# Designing a minibinder against integration host factor

The target is integration host factor from a Pseudonocardiales bacterium, possibly a single domain of it.

Target sequence: MALPTLTPQQRQDALRKAAAARTARKQLCAAIARGELTIPEVLDRATTDSMVAKTRVTQLLKSVPGYGEVKVTALMEQTGIAPSRRAGGLGERQRRALCDALR

Starting binder: SDEEMRKRIFDLFKDLEKEFLNFAKRKGWPANPEMKDFTKEFLEIILGLLVEKYKGQPTLVRLIKEAHKEAMKAI

Every structure here is computed, and every effect on binding is a prediction drawn from the modelled interface rather than a measurement.

## Round 1: Leu49Met

Each mutation is made on the parent, the best design so far. Leu49, in binder helix 2, only grazes the target's Leu6, Gln10 and Ala14. The Leu49Met variant is predicted to bind about equally well. Methionine packs on target Asp13 and Ala14, apparently to little benefit, so leucine stays.

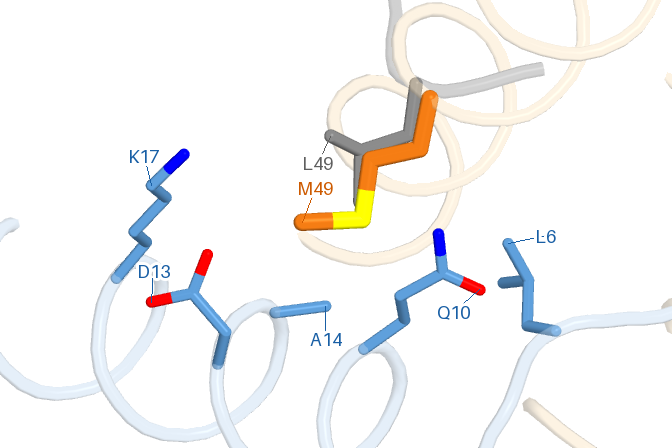
Leu49Met (old side chain gray, new orange) with target Leu6, Gln10, Asp13, Ala14 and Lys17 in blue. Throughout, dashed lines are the polar contacts of just the one model drawn; the text goes by what most predictions agree on, which may be fewer bonds.

## Round 2: Asp37Glu

Asp37, in binder helix 2, packs on target Arg56 and forms a salt bridge with it. Asp37Glu: no predicted change in binding. Glutamate loses the packing but keeps the bridge, suggesting that charge matters more than length here. The parent is unchanged.

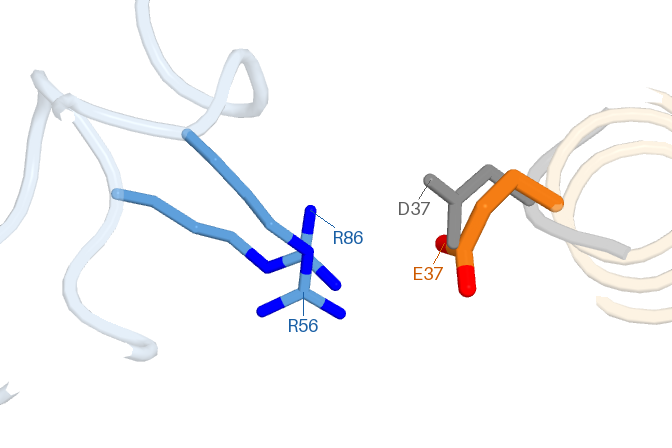
Asp37Glu with target Arg56 and Arg86.

## Round 3: Lys73Glu

Lys73, in binder helix 3, has no lasting contact with the target. The Lys73Glu variant's predicted affinity probably stays level with the parent's. Glutamate finds no partner either, so the charge reversal is likely too remote to matter. Lysine stays.

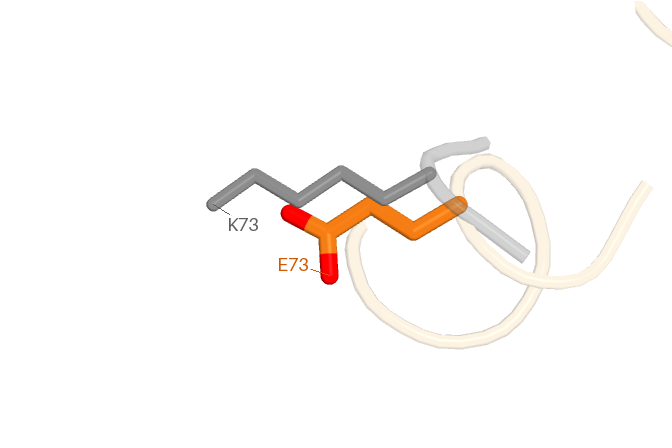
Lys73Glu, with no target residue near enough to draw.

## Round 4: Ile64Val

Ile64, in binder helix 3, packs against target Pro4. The Ile64Val variant is expected to bind about as well as the parent. The shorter valine just brushes the proline, whose other binder neighbours may compensate. The mutation is not kept.

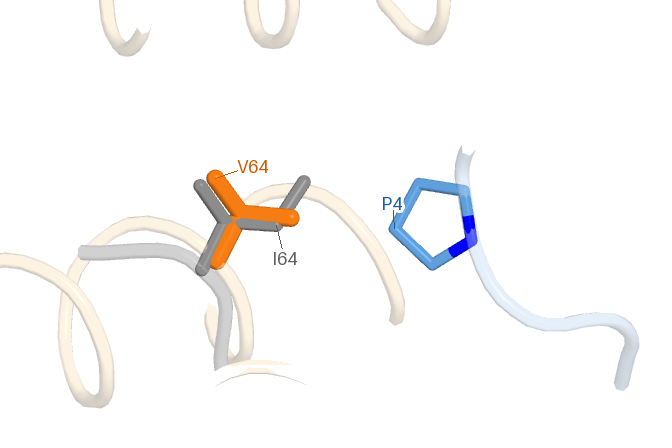
Ile64Val with target Pro4.

## Round 5: Leu50Phe

Leu50, in binder helix 2, rests on target Leu6. Leu50Phe: no change in computed binding. The ring covers target Pro4, Thr5 and Leu6, but binder Leu60 loses its packing on Pro4, so gain and loss may cancel. Leucine stays.

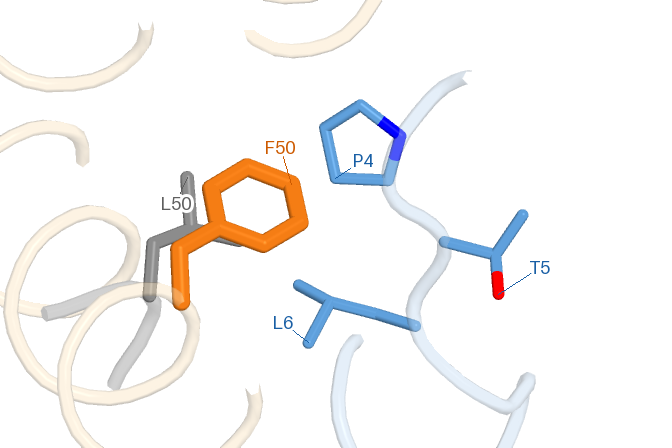
Leu50Phe with target Pro4, Thr5 and Leu6.

## Round 6: Ile45Asn

Ile45, in binder helix 2, packs on Ala14, Lys17 and Ala18 of a target helix. The Ile45Asn variant's modelled affinity stays roughly level. Asparagine only skims target Lys17 and Lys54, while binder Phe20 picks up Ala18. Isoleucine's packing seems dispensable, but the swap gains nothing and is dropped.

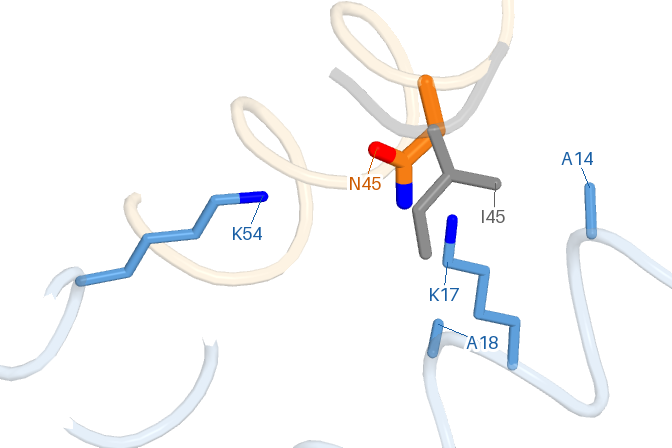
Ile45Asn with target Ala14, Lys17, Ala18 and Lys54.

## Round 7: Leu63Met

Leu63, in binder helix 3, lies against the target's N-terminal Met1. The Leu63Met variant is predicted to bind about equally well. Methionine makes the same contact, so either nonpolar side chain appears to serve. The parent stands.

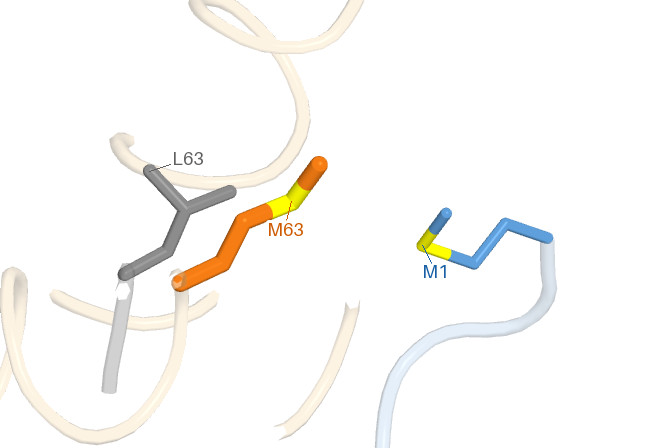
Leu63Met with target Met1.

## Round 8: Lys53Arg

Lys53, in binder helix 2, hydrogen-bonds to the backbone of target Thr5. Lys53Arg: no expected change in binding. Arginine keeps that bond and adds one to target Gln10. Hydrogen bonds often compete with water, which may explain the small return. Lysine stays.

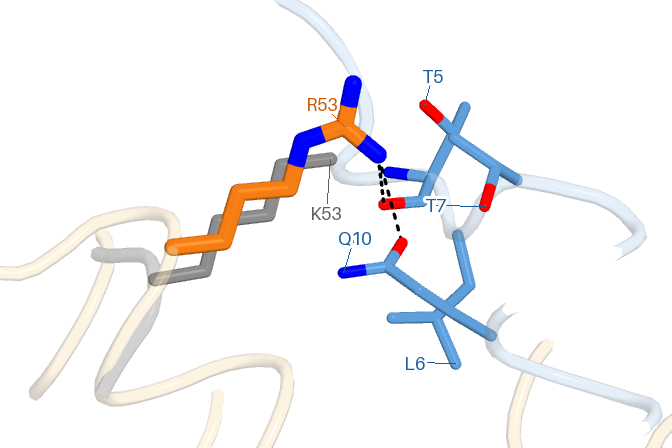
Lys53Arg with target Thr5, Leu6, Thr7 and Gln10.

## Round 9: Leu60Ile

Leu60, in binder helix 3, packs on target Met1 and Pro4. The Leu60Ile variant's computed affinity stays near the parent's. Isoleucine holds only Met1, and binder Leu12 also slips off Pro4, suggesting that the proline has some packing to spare. The mutation is set aside.

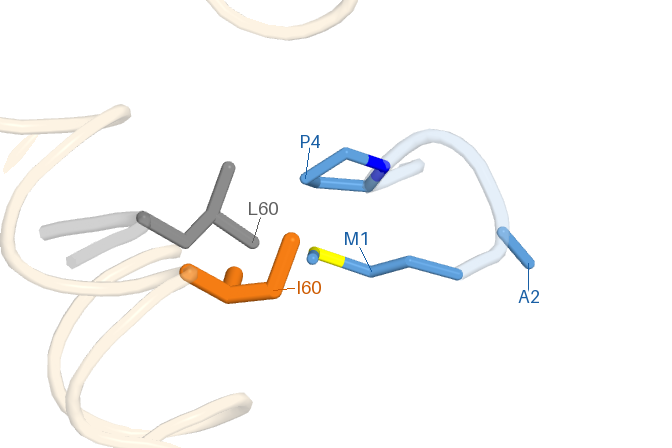
Leu60Ile with target Met1, Ala2 and Pro4.

## Round 10: Leu49Tyr

Binder Leu49 sits in light contact with target Leu6, Gln10 and Ala14. The Leu49Tyr variant is predicted to bind about as well as the parent. Tyrosine packs on these residues and hydrogen-bonds to target Asp13 and Lys17, while binder Ile46 gains packing on Ala14. The richer contacts do not explain the flat result. Leucine stays.

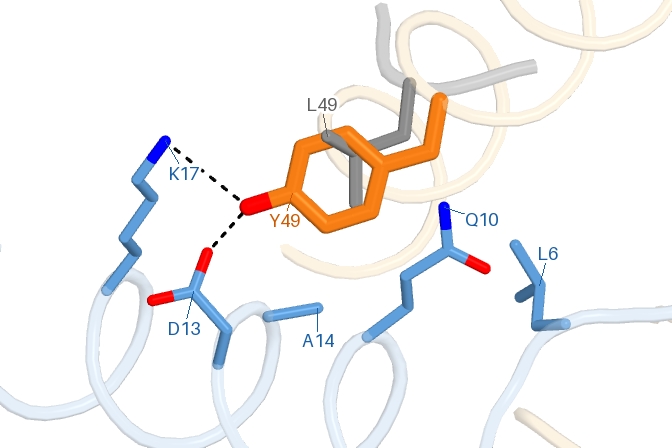
Leu49Tyr with target Leu6, Gln10, Asp13, Ala14 and Lys17.

## Round 11: Leu60Met

Methionine replaces binder Leu60, which spans target Met1 and Pro4. Leu60Met: no change in modelled binding. The flexible, similarly sized side chain keeps both contacts and probably does the same job. The parent is retained.

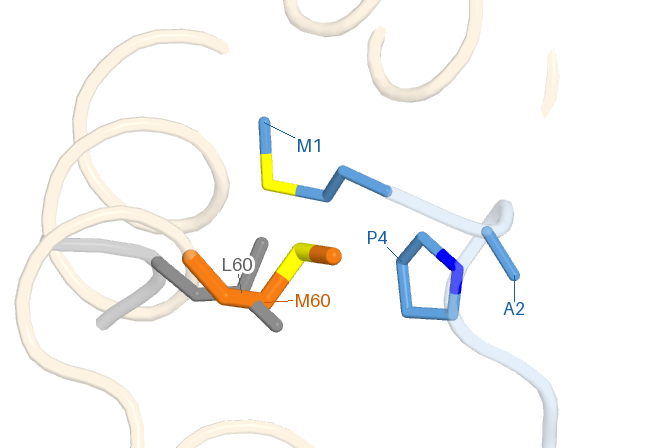
Leu60Met with target Met1, Ala2 and Pro4.

## Round 12: Leu60Glu

This mutation puts a negative charge where binder Leu60 meets the nonpolar target residues Met1 and Pro4. The Leu60Glu variant's predicted affinity stays about level. Glutamate packs only on Met1; binder Met5 loses target Ala2, and binder Leu12 loses Pro4. Tolerance of a charge hints that the site is partly exposed. Leucine stays.

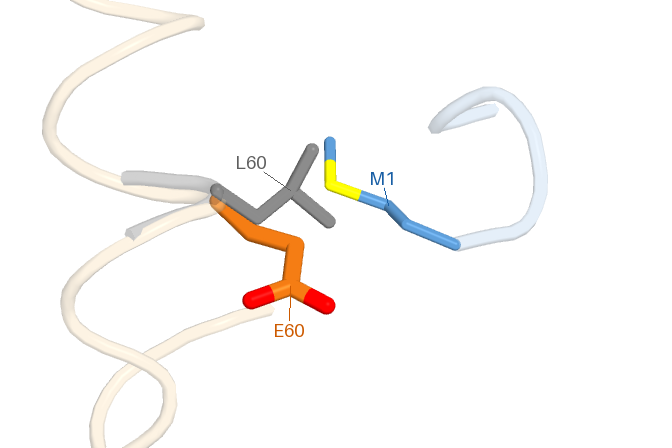
Leu60Glu with target Met1, the old binder superimposed on the new pose.

## Round 13: Leu60Ala

Alanine removes most of the side chain that binder Leu60 lays on target Met1 and Pro4. The Leu60Ala variant is expected to bind about equally well. Alanine still touches Met1, with the same losses as for glutamate. Since isoleucine, methionine, glutamate and alanine all perform like leucine, this side chain probably contributes little. The parent stands.

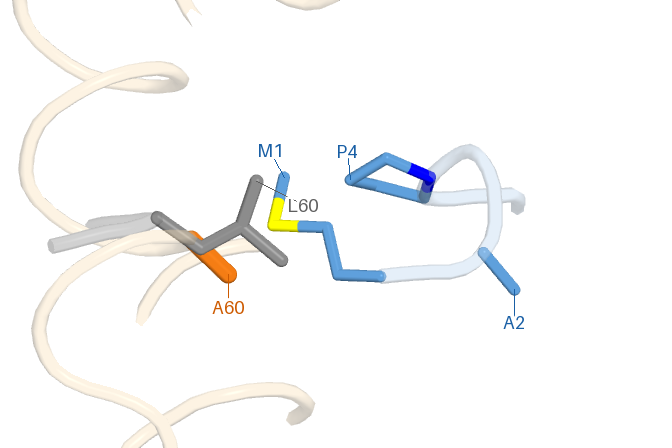
Leu60Ala with target Met1, Ala2 and Pro4.

## Round 14: Ile45Met

Methionine replaces binder Ile45, which covers target Ala14, Lys17 and Ala18. Ile45Met: no predicted change in binding. It keeps Ala14 and Lys17, but both it and binder Phe42 lose Ala18. Nonpolar shape seems to matter little here, and isoleucine stays.

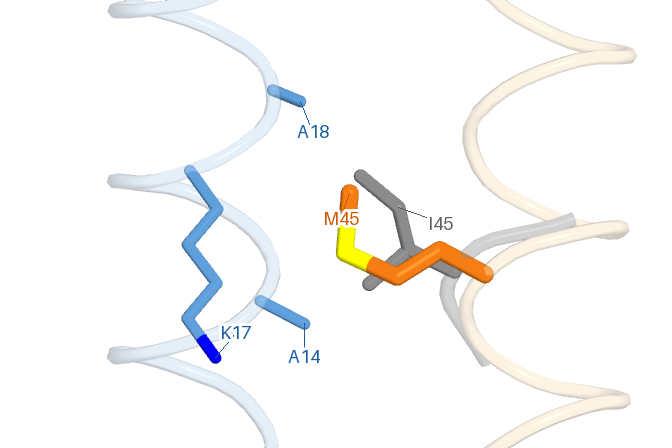
Ile45Met with target Ala14, Lys17 and Ala18.

## Round 15: Ile45Asp

Aspartate brings a negative charge to binder position 45, where isoleucine packs on target Ala14, Lys17 and Ala18. The Ile45Asp variant's predicted affinity rises above the parent's, and it becomes the new parent.

Aspartate packs on Lys17 and forms salt bridges with target Lys17 and Lys54. Elsewhere, binder Glu44 gains a salt bridge to target Arg86, and binder Phe42 loses Ala18. Asparagine, nearly the same shape but neutral, brought no gain, nor did methionine. The likely cause is therefore the charge, which complements the target's lysines.

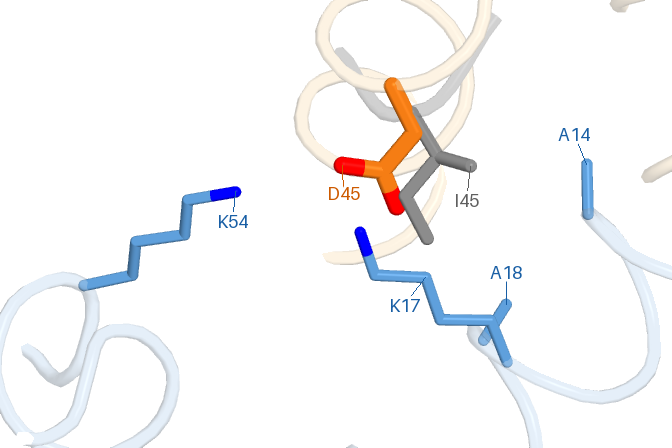
Ile45Asp with target Ala14, Lys17, Ala18 and Lys54.

## Round 16: Met5Phe

Met5, in binder helix 1, packs along target Met1, Ala2 and Leu3. The Met5Phe variant is predicted to bind worse, so the Asp45 parent stays.

Phenylalanine leaves those residues for target Pro4, which binder Arg8 now also touches. Binder Leu12 and Tyr54 lose Pro4, and Tyr54 loses its hydrogen bond to the target's Thr5 backbone. The rigid ring probably shifts the target's N-terminal tail. Leu12's contact was lost harmlessly before, so the losses at position 5 and Tyr54 are the likelier causes.

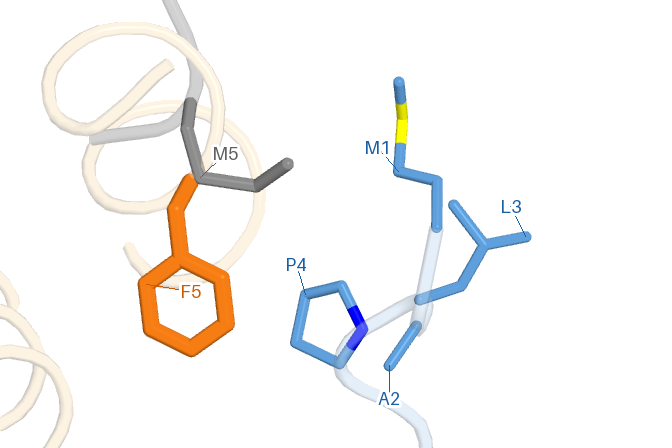
Met5Phe with target Met1, Ala2, Leu3 and Pro4.

## Round 17: Asp2Asn

Asp2, at the start of binder helix 1, makes only a glancing contact with target Met1. Asp2Asn: no change in computed binding. Asparagine sits just as lightly, so charge seems unimportant at this edge. Aspartate stays.

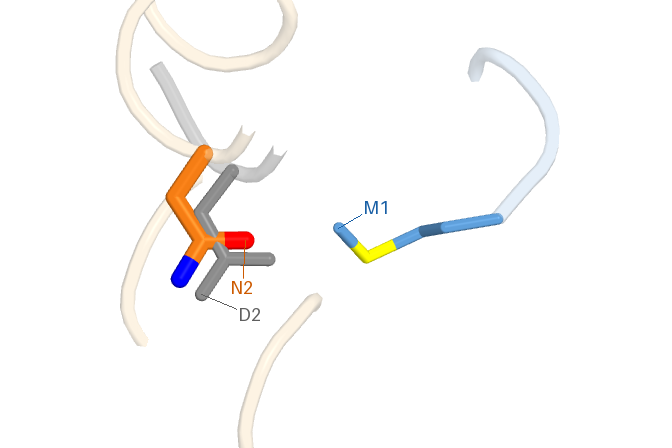
Asp2Asn with target Met1.

## Round 18: Lys40Ile

Lys40, in binder helix 2, has no persistent target contact in the parent, though in the starting design it lay near the like-charged target Arg56. The Lys40Ile variant's modelled affinity climbs above the parent's, and the mutation is carried forward.

Isoleucine merely brushes target Arg86, while binder Phe38 gains packing on target Arg25. With so little direct contact, the benefit may come from removing a positive charge near an arginine-rich surface.

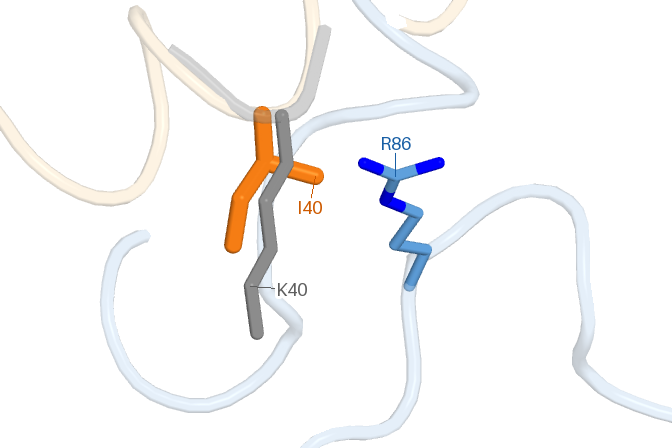
Lys40Ile with target Arg86.

## Round 19: Phe38Met

Phe38, in binder helix 2, packs on target Arg22 and Arg25. The Phe38Met variant is predicted to bind better and replaces the parent.

Methionine keeps only Arg22. Binder Glu34 trades a hydrogen bond to target Gln59 for a salt bridge to target Lys26. The slimmer, more flexible side chain may let the helix settle into better charge pairing, although the contacts alone cannot establish this.

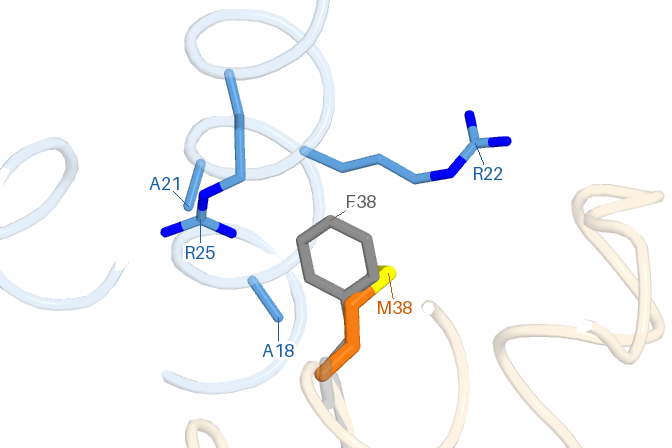
Phe38Met with target Ala18, Ala21, Arg22 and Arg25.

## The best design

The best design combines Ile45Asp, Lys40Ile and Phe38Met. It is predicted to bind far better than the starting binder, and its interface is modelled with confidence.

Final sequence: SDEEMRKRIFDLFKDLEKEFLNFAKRKGWPANPEMKDMTIEFLEDILGLLVEKYKGQPTLVRLIKEAHKEAMKAI

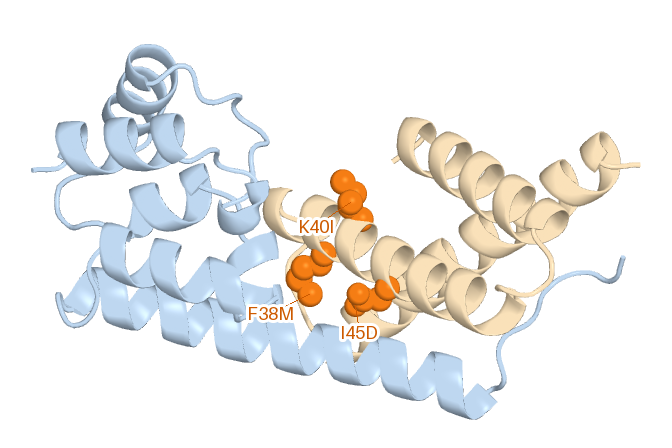
The final complex, with the target pale blue, the binder pale orange and the side chains that differ from the start as orange spheres.

## What this target wants from a binder

The predictions favor acidic residues along binder helix 2, facing the target's basic surface. In binder-to-target order, Glu34 pairs with Lys26, Asp37 with Arg56, Glu41 with Arg25, Glu44 with Arg86, and Asp45 with Lys17 and Lys54. On helix 1, Glu19 pairs with Arg11. The evidence is clearest at position 45, where aspartate beats every neutral residue tried. Nearby, isoleucine is favored over lysine at 40, and methionine over phenylalanine at 38.

The modelled interface also relies on nonpolar side chains, many of them never varied. Binder Phe20, Phe23, Trp29 and Phe42 cover the target helix from Ala14 to Arg22, while binder Ile46, Leu49 and Leu50 surround target Leu6. The target's tail is held by binder Met5, by Ile9, Tyr54 and Ile64 around its Pro4, and by hydrogen bonds from binder Lys53 and Tyr54 to its Thr5 backbone.

The predictions argue against a bulky ring at binder position 5 and, more tentatively, against positive charge near the target's arginines. Position 60 tolerates varied side chains, and extra contacts at 49, 50 and 53 bring no predicted gain. Matching the target's charge while leaving its tail undisturbed is the approach the predictions favor.